# Designing a minibinder for acylphosphatase

The target was acylphosphatase from Percomorphaceae.

Target sequence: MKSFFMIQKRPRCGQLLSSGPHRMSDSDSAGRKLLSVDFEIFGHVQGVCFRMYTESEGLRRGLVGWVKNTCSGTVVGQVQGPAEKVEDMKVWLSKEGSPSSRITRASFTNQRNIDKLELSGFKTRF

Starting design: PEEEFREILRSPEIDFDRLEAWLERHGGEIHPALREFLREGVRQKDPELRRHYKRMLKVAAEDFENNPDTLREVFRRPSQ

Co-folded model of the target and the binder:
């Protein structure tokens, strides 16, 4: 759980008296913290089941997205879900990968807040 | 257990009942992420998703054949 709290510096929703003057609230709905990010992973990352382990990790973490091999020898894809989970997945993609892989660099682009998941499931694309 | 896994994956038509039985016997001996992936695959009712898992496993079998260390790493038990 993002027990707390605030990935951003926001004034707290103040009080029971908020019916009076306008106040900015720090309360956010859980749905507002969804992120989307694209990735490209470089190194010895093809022929080592990287896509299968990525799909499995995405599903296990409750994320949606896709992953594929490129003709340039990299692995690319997209991850969407709760911001905390997406950040954890980025760490896994950067530091761990499949057991036999060797990751030399990870690139993350087009990171953005989304209101709703734009994909269903987490699948390898061929 | 490794050889039986290879035999299951080499079949032109992967027998998901045989895979499920193998997983029940040997699931604790393999990498957790692969174990969960296989469990999800054998539980699929949707024919399209089942075909997806079948294709994924065929690709994995090619990787195991072309890079034997990938299969060895499946059976290297993490501390968890």

All structures and binding effects here are model predictions, and experiments might show something different.

## The surface around target Val48 and Phe126

The first variant, R55V/T70D, was predicted to be highly damaging. Binder Arg55 had rested against target Phe126, and Thr70 against target Val48. Valine shortened the reach of one and aspartate put a charge beside a hydrophobic partner. Either could explain why no reliable binding pose emerged.

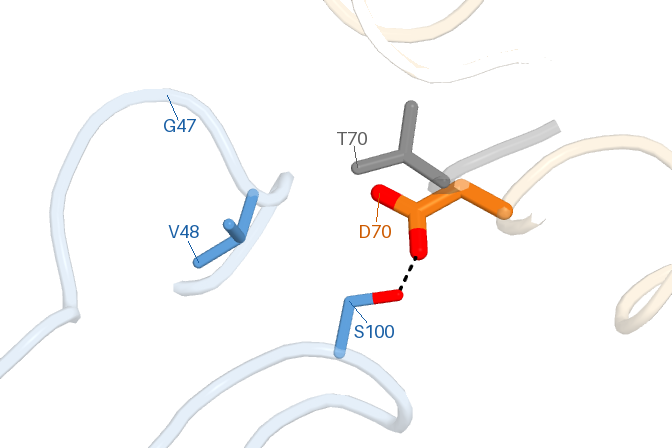
T70D near target Gly47, Val48 and Ser100, with the old side chain in gray, the new one in orange and target residues in blue. Dashes in these pictures mark polar contacts in a single prediction; the description keeps to bonds found in a majority of the models.

R55Y was inferior to the starting design by the score. Tyrosine still met target Phe126, but the binder shifted. It picked up contacts at target Gly47 and Cys49, while binder Leu34 left target Met52 and binder His52 lost its hydrogen bond to target Glu55. Those losses may have outweighed the gains.

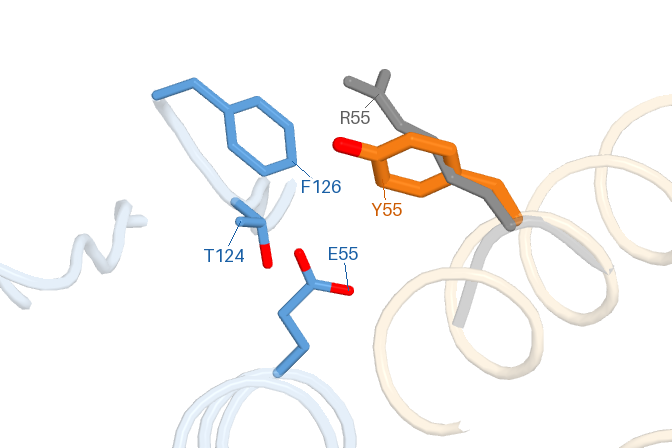
R55Y with target Glu55, Thr124 and Phe126, the old binder overlaid on the new pose.

With V59I/E73A, the design was expected to be a stronger binder, and it became the current lead. Binder position 59, in helix 4, still touched target Phe126, and position 73, in helix 5, still touched target Pro99. Slightly more hydrocarbon at the first site or less charge at the second might have helped, but the unchanged partners offered no clear explanation.

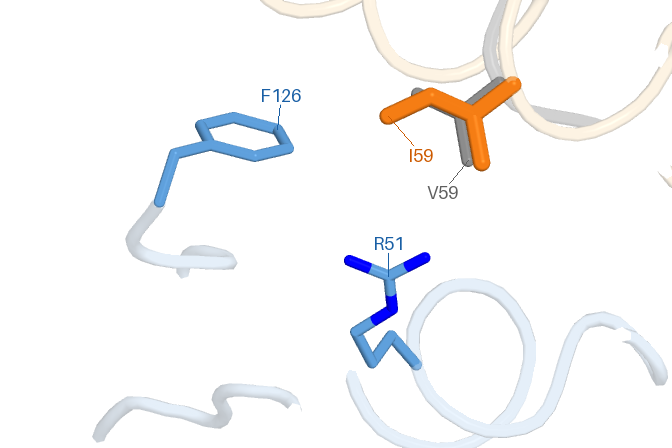
V59I beside target Arg51 and Phe126.

L49F/T70N/V74I was predicted to bind far more weakly than this lead, and no convincing complex formed. Binder Leu49 and Val74 had only grazed target Lys123 and Tyr53, respectively, whereas Thr70 had sat against target Val48 and Cys49. Losing threonine's methyl group was one possible cause, and added bulk at the margins another.

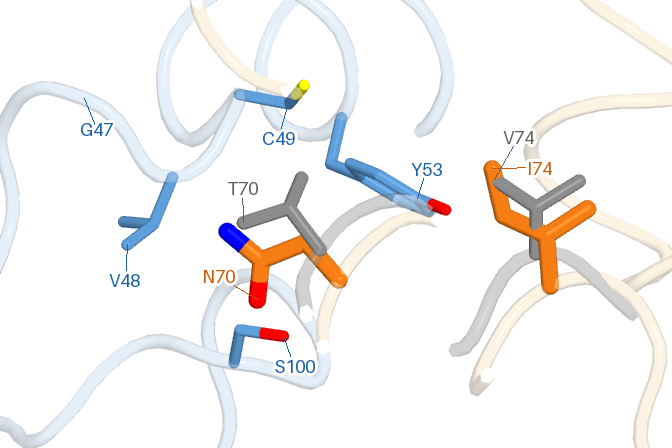
T70N and V74I near target Val48, Cys49 and Tyr53, overlaid on the earlier design's pose.

## The target helix at Met52 and Tyr53

The single swap L34Q was predicted to be severely damaging. Leu34, in binder helix 3, had leaned on target Met52, and with glutamine there the binder had no dependable pose. A polar amide was probably a poor partner for methionine's hydrophobic side chain.

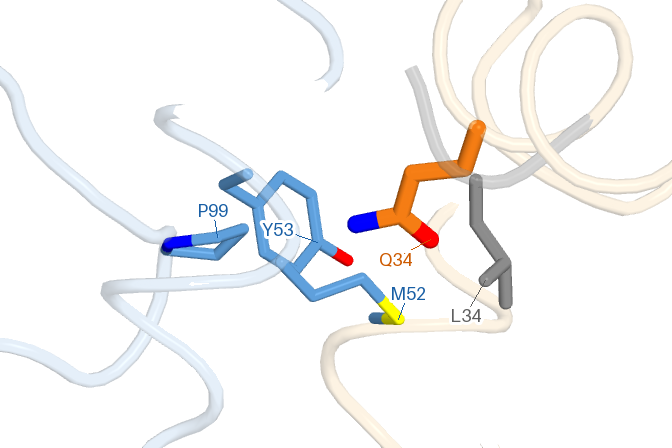
L34Q near target Met52, Tyr53 and Pro99, overlaid on the earlier design's pose.

H31F/Y53N was also expected to be a much weaker binder. His31, in a binder loop, had lain against target Tyr53 and Pro99, while the binder's own Tyr53 had only brushed target Glu55 and Leu59. The variant could not be placed reliably. Phenylalanine may have crowded the loop, or asparagine may have unsettled helix 4.

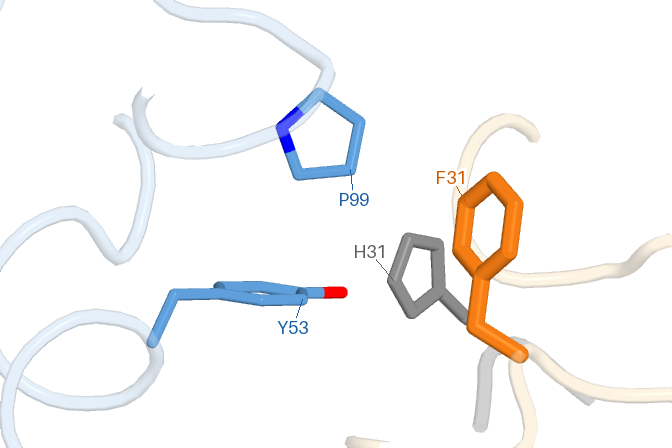
H31F near target Tyr53 and Pro99, overlaid on the earlier design's pose.

By the score, L34I/M56Q was far inferior. Both binder residues had touched target Met52, and Met56 had also reached target Thr124. Isoleucine stayed hydrophobic but branched closer to the backbone, while glutamine added polarity. Either change could have spoiled the packing and left the pose unresolved.

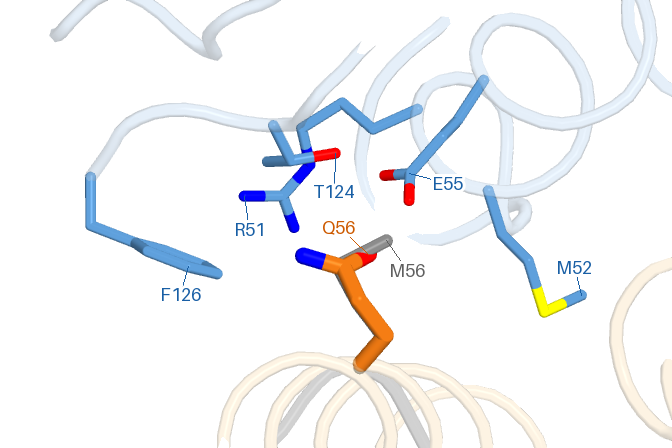
M56Q near target Met52, Thr124 and Phe126, overlaid on the earlier design's pose.

## The edges of the interface

H52R was predicted to bind more weakly. Binder His52 had hydrogen-bonded to target Glu55 and touched target Lys123 and Thr124. Arginine instead reached target Leu59 and bonded to the backbone of target Phe122, forming no salt bridge with Glu55 despite its charge. The binder shifted, gaining contacts along helix 4 but losing others at His31, Ala33 and Leu34, apparently a poor trade.

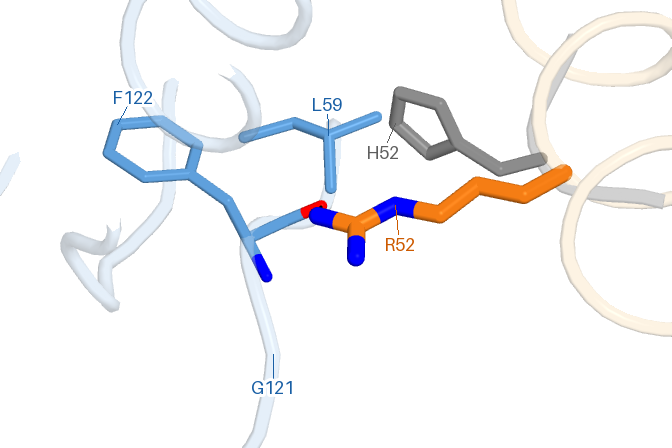
H52R with target Leu59, Gly121 and Phe122, the old binder overlaid on the new pose.

N67Q was predicted to be tolerated, scoring about level with the lead, and was not carried forward. Asn67, in a binder loop, had skimmed target Gly47 and Val48. The longer glutamine hydrogen-bonded to target His44, but a bond at the rim may gain little over bonding to water.

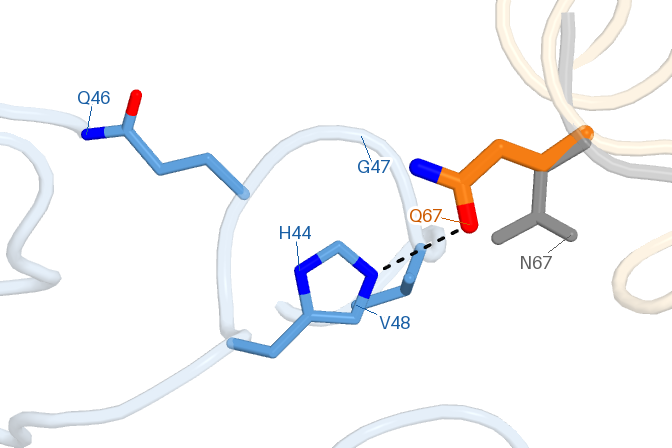
N67Q beside target His44, Gln46, Gly47 and Val48.

## Across the target helix and its flanks

Predicted binding was far weaker for L34D/M56N, which yielded no trustworthy pose. Two hydrophobic binder side chains that had covered target Met52 became shorter and polar, and one was now charged. As L34Q had suggested, this patch seemed ill suited to polar partners.

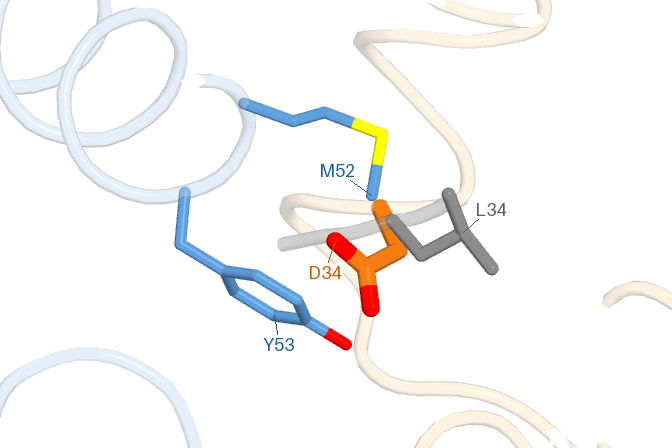
L34D near target Met52 and Tyr53, overlaid on the earlier design's pose.

D46N/H52R/T70G was far inferior by the score. Binder position 46 had no lasting target contact in either form. Arg52 again reached target Leu59 without bonding to Glu55, and Gly70 gave up threonine's packing on target Val48 and Cys49. In the shifted pose, binder Asp63 gained a salt bridge to target Arg51, but helix 3 lost contacts. Glycine may have compounded the cost already seen with arginine.

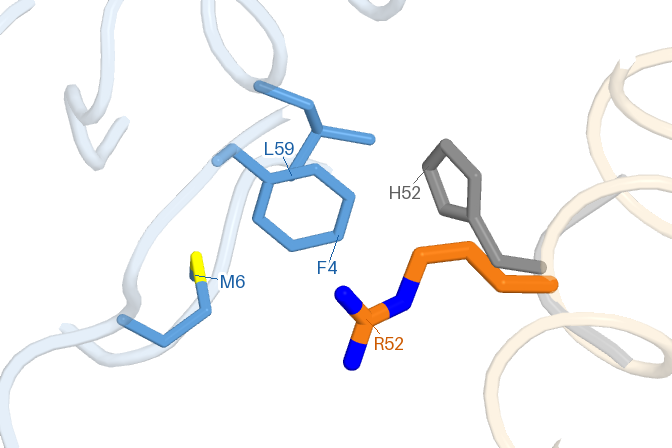
H52R with target Phe4, Met6 and Leu59, the old binder overlaid on the new pose.

For A33Q/F64M, the expectation was a much weaker binder. Binder Gln33 kept alanine's contact with target Tyr53 and hydrogen-bonded to target Glu57, but the backbone-mediated bond to target Ser56 disappeared. Binder Met64 scarcely reached target Cys49, which phenylalanine had covered, and His52 lost target Thr124. The new bond apparently could not offset the looser fit.

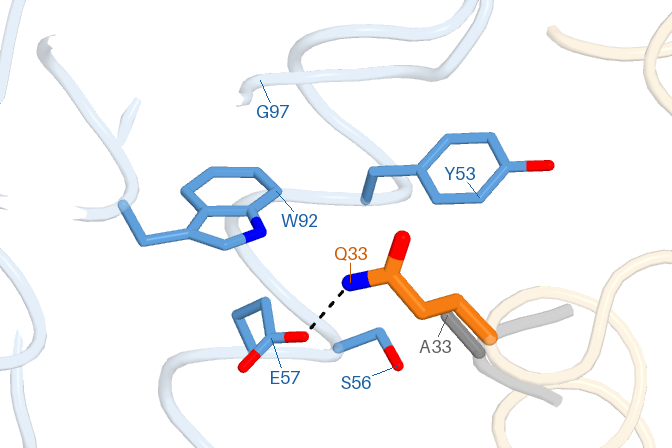
A33Q near target Tyr53, Ser56 and Glu57.

F64T/T70V/V74N was predicted to be very damaging and left the docking uncertain. Binder Phe64 and Thr70 had shared target Cys49, while Val74 had lightly touched target Tyr53. Removing a large ring and threonine's hydroxyl may have undermined this end of the interface, although no swap could be blamed individually.

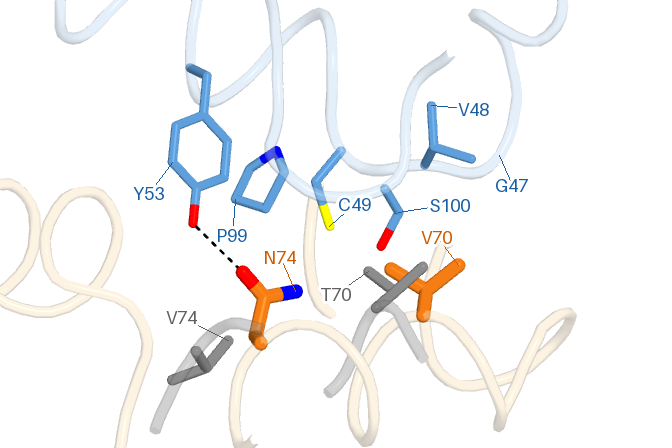
T70V and V74N near target Val48, Cys49, Tyr53 and Pro99.

## Target Glu55, Tyr53 and Arg51

H52Q was predicted to be advantageous and became the current lead. Like arginine, glutamine reached target Leu59 and the backbone of target Phe122, but it also preserved histidine's hydrogen bond to target Glu55. The pose moved much as it had with H52R: binder Met56 gained target Glu55, Ile59 gained target Thr124, and Leu34 left target Met52. This time Leu34 also formed a backbone-mediated bond with target Tyr53. An amide that could bond to both Glu55 and Phe122 may have made the shift worthwhile.

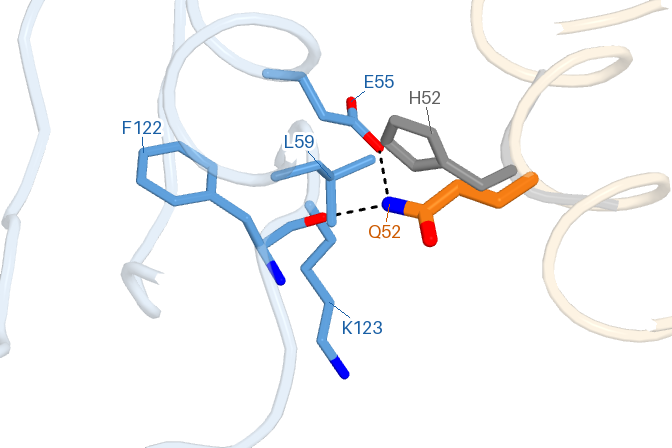
H52Q with target Glu55, Leu59, Phe122 and Lys123, the old binder overlaid on the new pose.

Added to that lead, L34M/E62D/V74H was predicted to bind more tightly and was carried forward. Flexible, hydrophobic Met34 kept the backbone-mediated bond and nestled against target Met52 and Tyr53, while binder Met56 regained target Met52. Binder Val74 had made no steady contact, but histidine hydrogen-bonded to target Tyr53 and rested on target Pro99. Position 62 stayed clear of the target, so the other two swaps were the likelier contributors, though neither was tested alone.

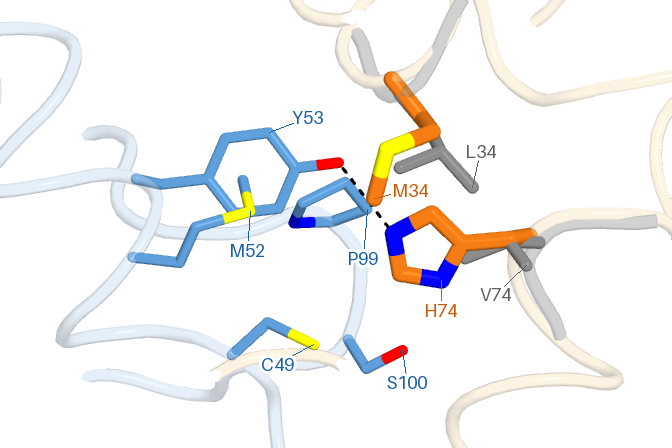
L34M and V74H beside target Met52, Tyr53 and Pro99.

E40R/D63Y/F64M was far inferior to the new lead by the score, with no credible pose. Binder Glu40 had lacked a steady partner, but Asp63 had touched target Gly47, bonded to the backbone of target Cys49 and formed a salt bridge with target Arg51. Tyrosine could not supply that charge, and Met64 again removed the ring beside Cys49. Both losses may have mattered.

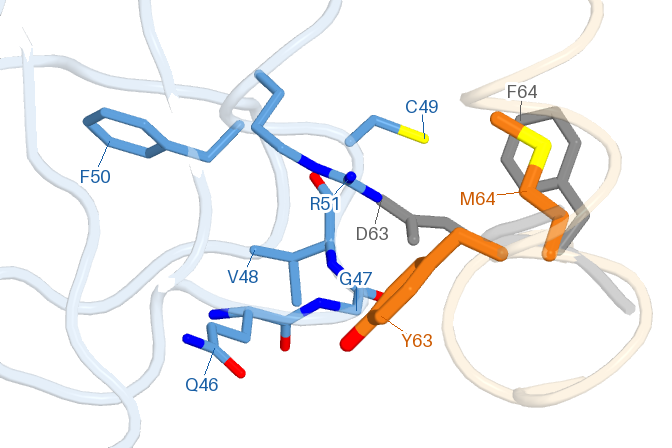
D63Y and F64M near target Gly47, Cys49 and Arg51, overlaid on the earlier design's pose.

M56W/D63L was expected to be a far weaker binder and likewise found no reliable placement. Binder Met56 had fitted among target Met52, Glu55, Ser56 and Leu59, where a rigid tryptophan may have been too large. Leucine, meanwhile, could make neither Asp63's salt bridge nor its side-chain hydrogen bond.

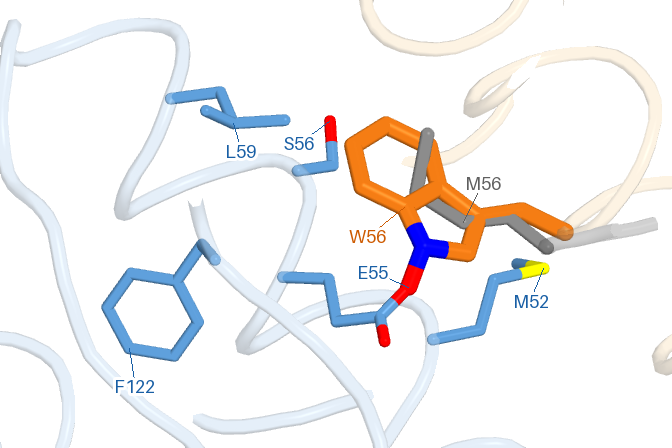
M56W beside target Met52, Glu55, Ser56, Leu59 and Phe122.

## The whole interface

The best design carried L34M/H52Q/V59I/E62D/E73A/V74H. It had a confidently modelled interface and was predicted to bind far more tightly than the starting design.

Final design: PEEEFREILRSPEIDFDRLEAWLERHGGEIHPAMREFLREGVRQKDPELRRQYKRMLKIAADDFENNPDTLRAHFRRPSQ

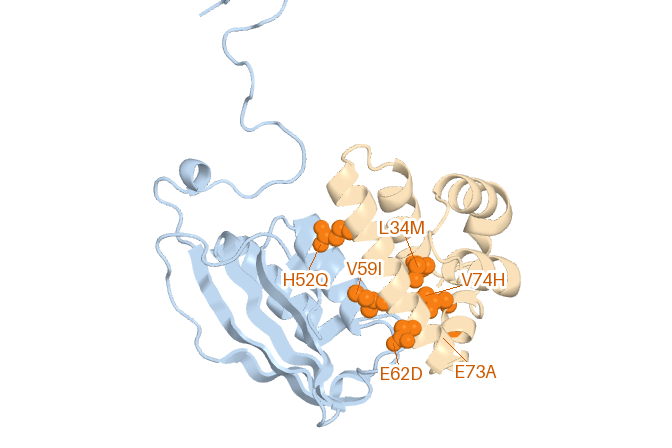
The final complex, with the target in pale blue, the binder in pale orange and side chains changed from the start as orange spheres.

The predictions favored hydrophobic cover for target Met52, supplied by binder Met34, Phe37, Met56 and Ala60, with Ile59 against target Thr124 and Phe126. Around that core they favored well-placed polar groups: Gln52 bridging target Glu55 and the Phe122 backbone, Asp63 engaging target Arg51 and the Cys49 backbone, and His74 meeting target Tyr53 and Pro99. They also favored keeping binder Phe64 against target Cys49, and Thr70 where it could touch target Val48 and bond to the Gly47 backbone.

The clearest things to avoid, each tested alone, were glutamine at binder position 34, arginine at 52 and tyrosine at 55. Every variant that replaced binder Met56, Asp63, Phe64 or Thr70 was also predicted to bind much more weakly, but those swaps always came with others, so the case for each residue was less certain.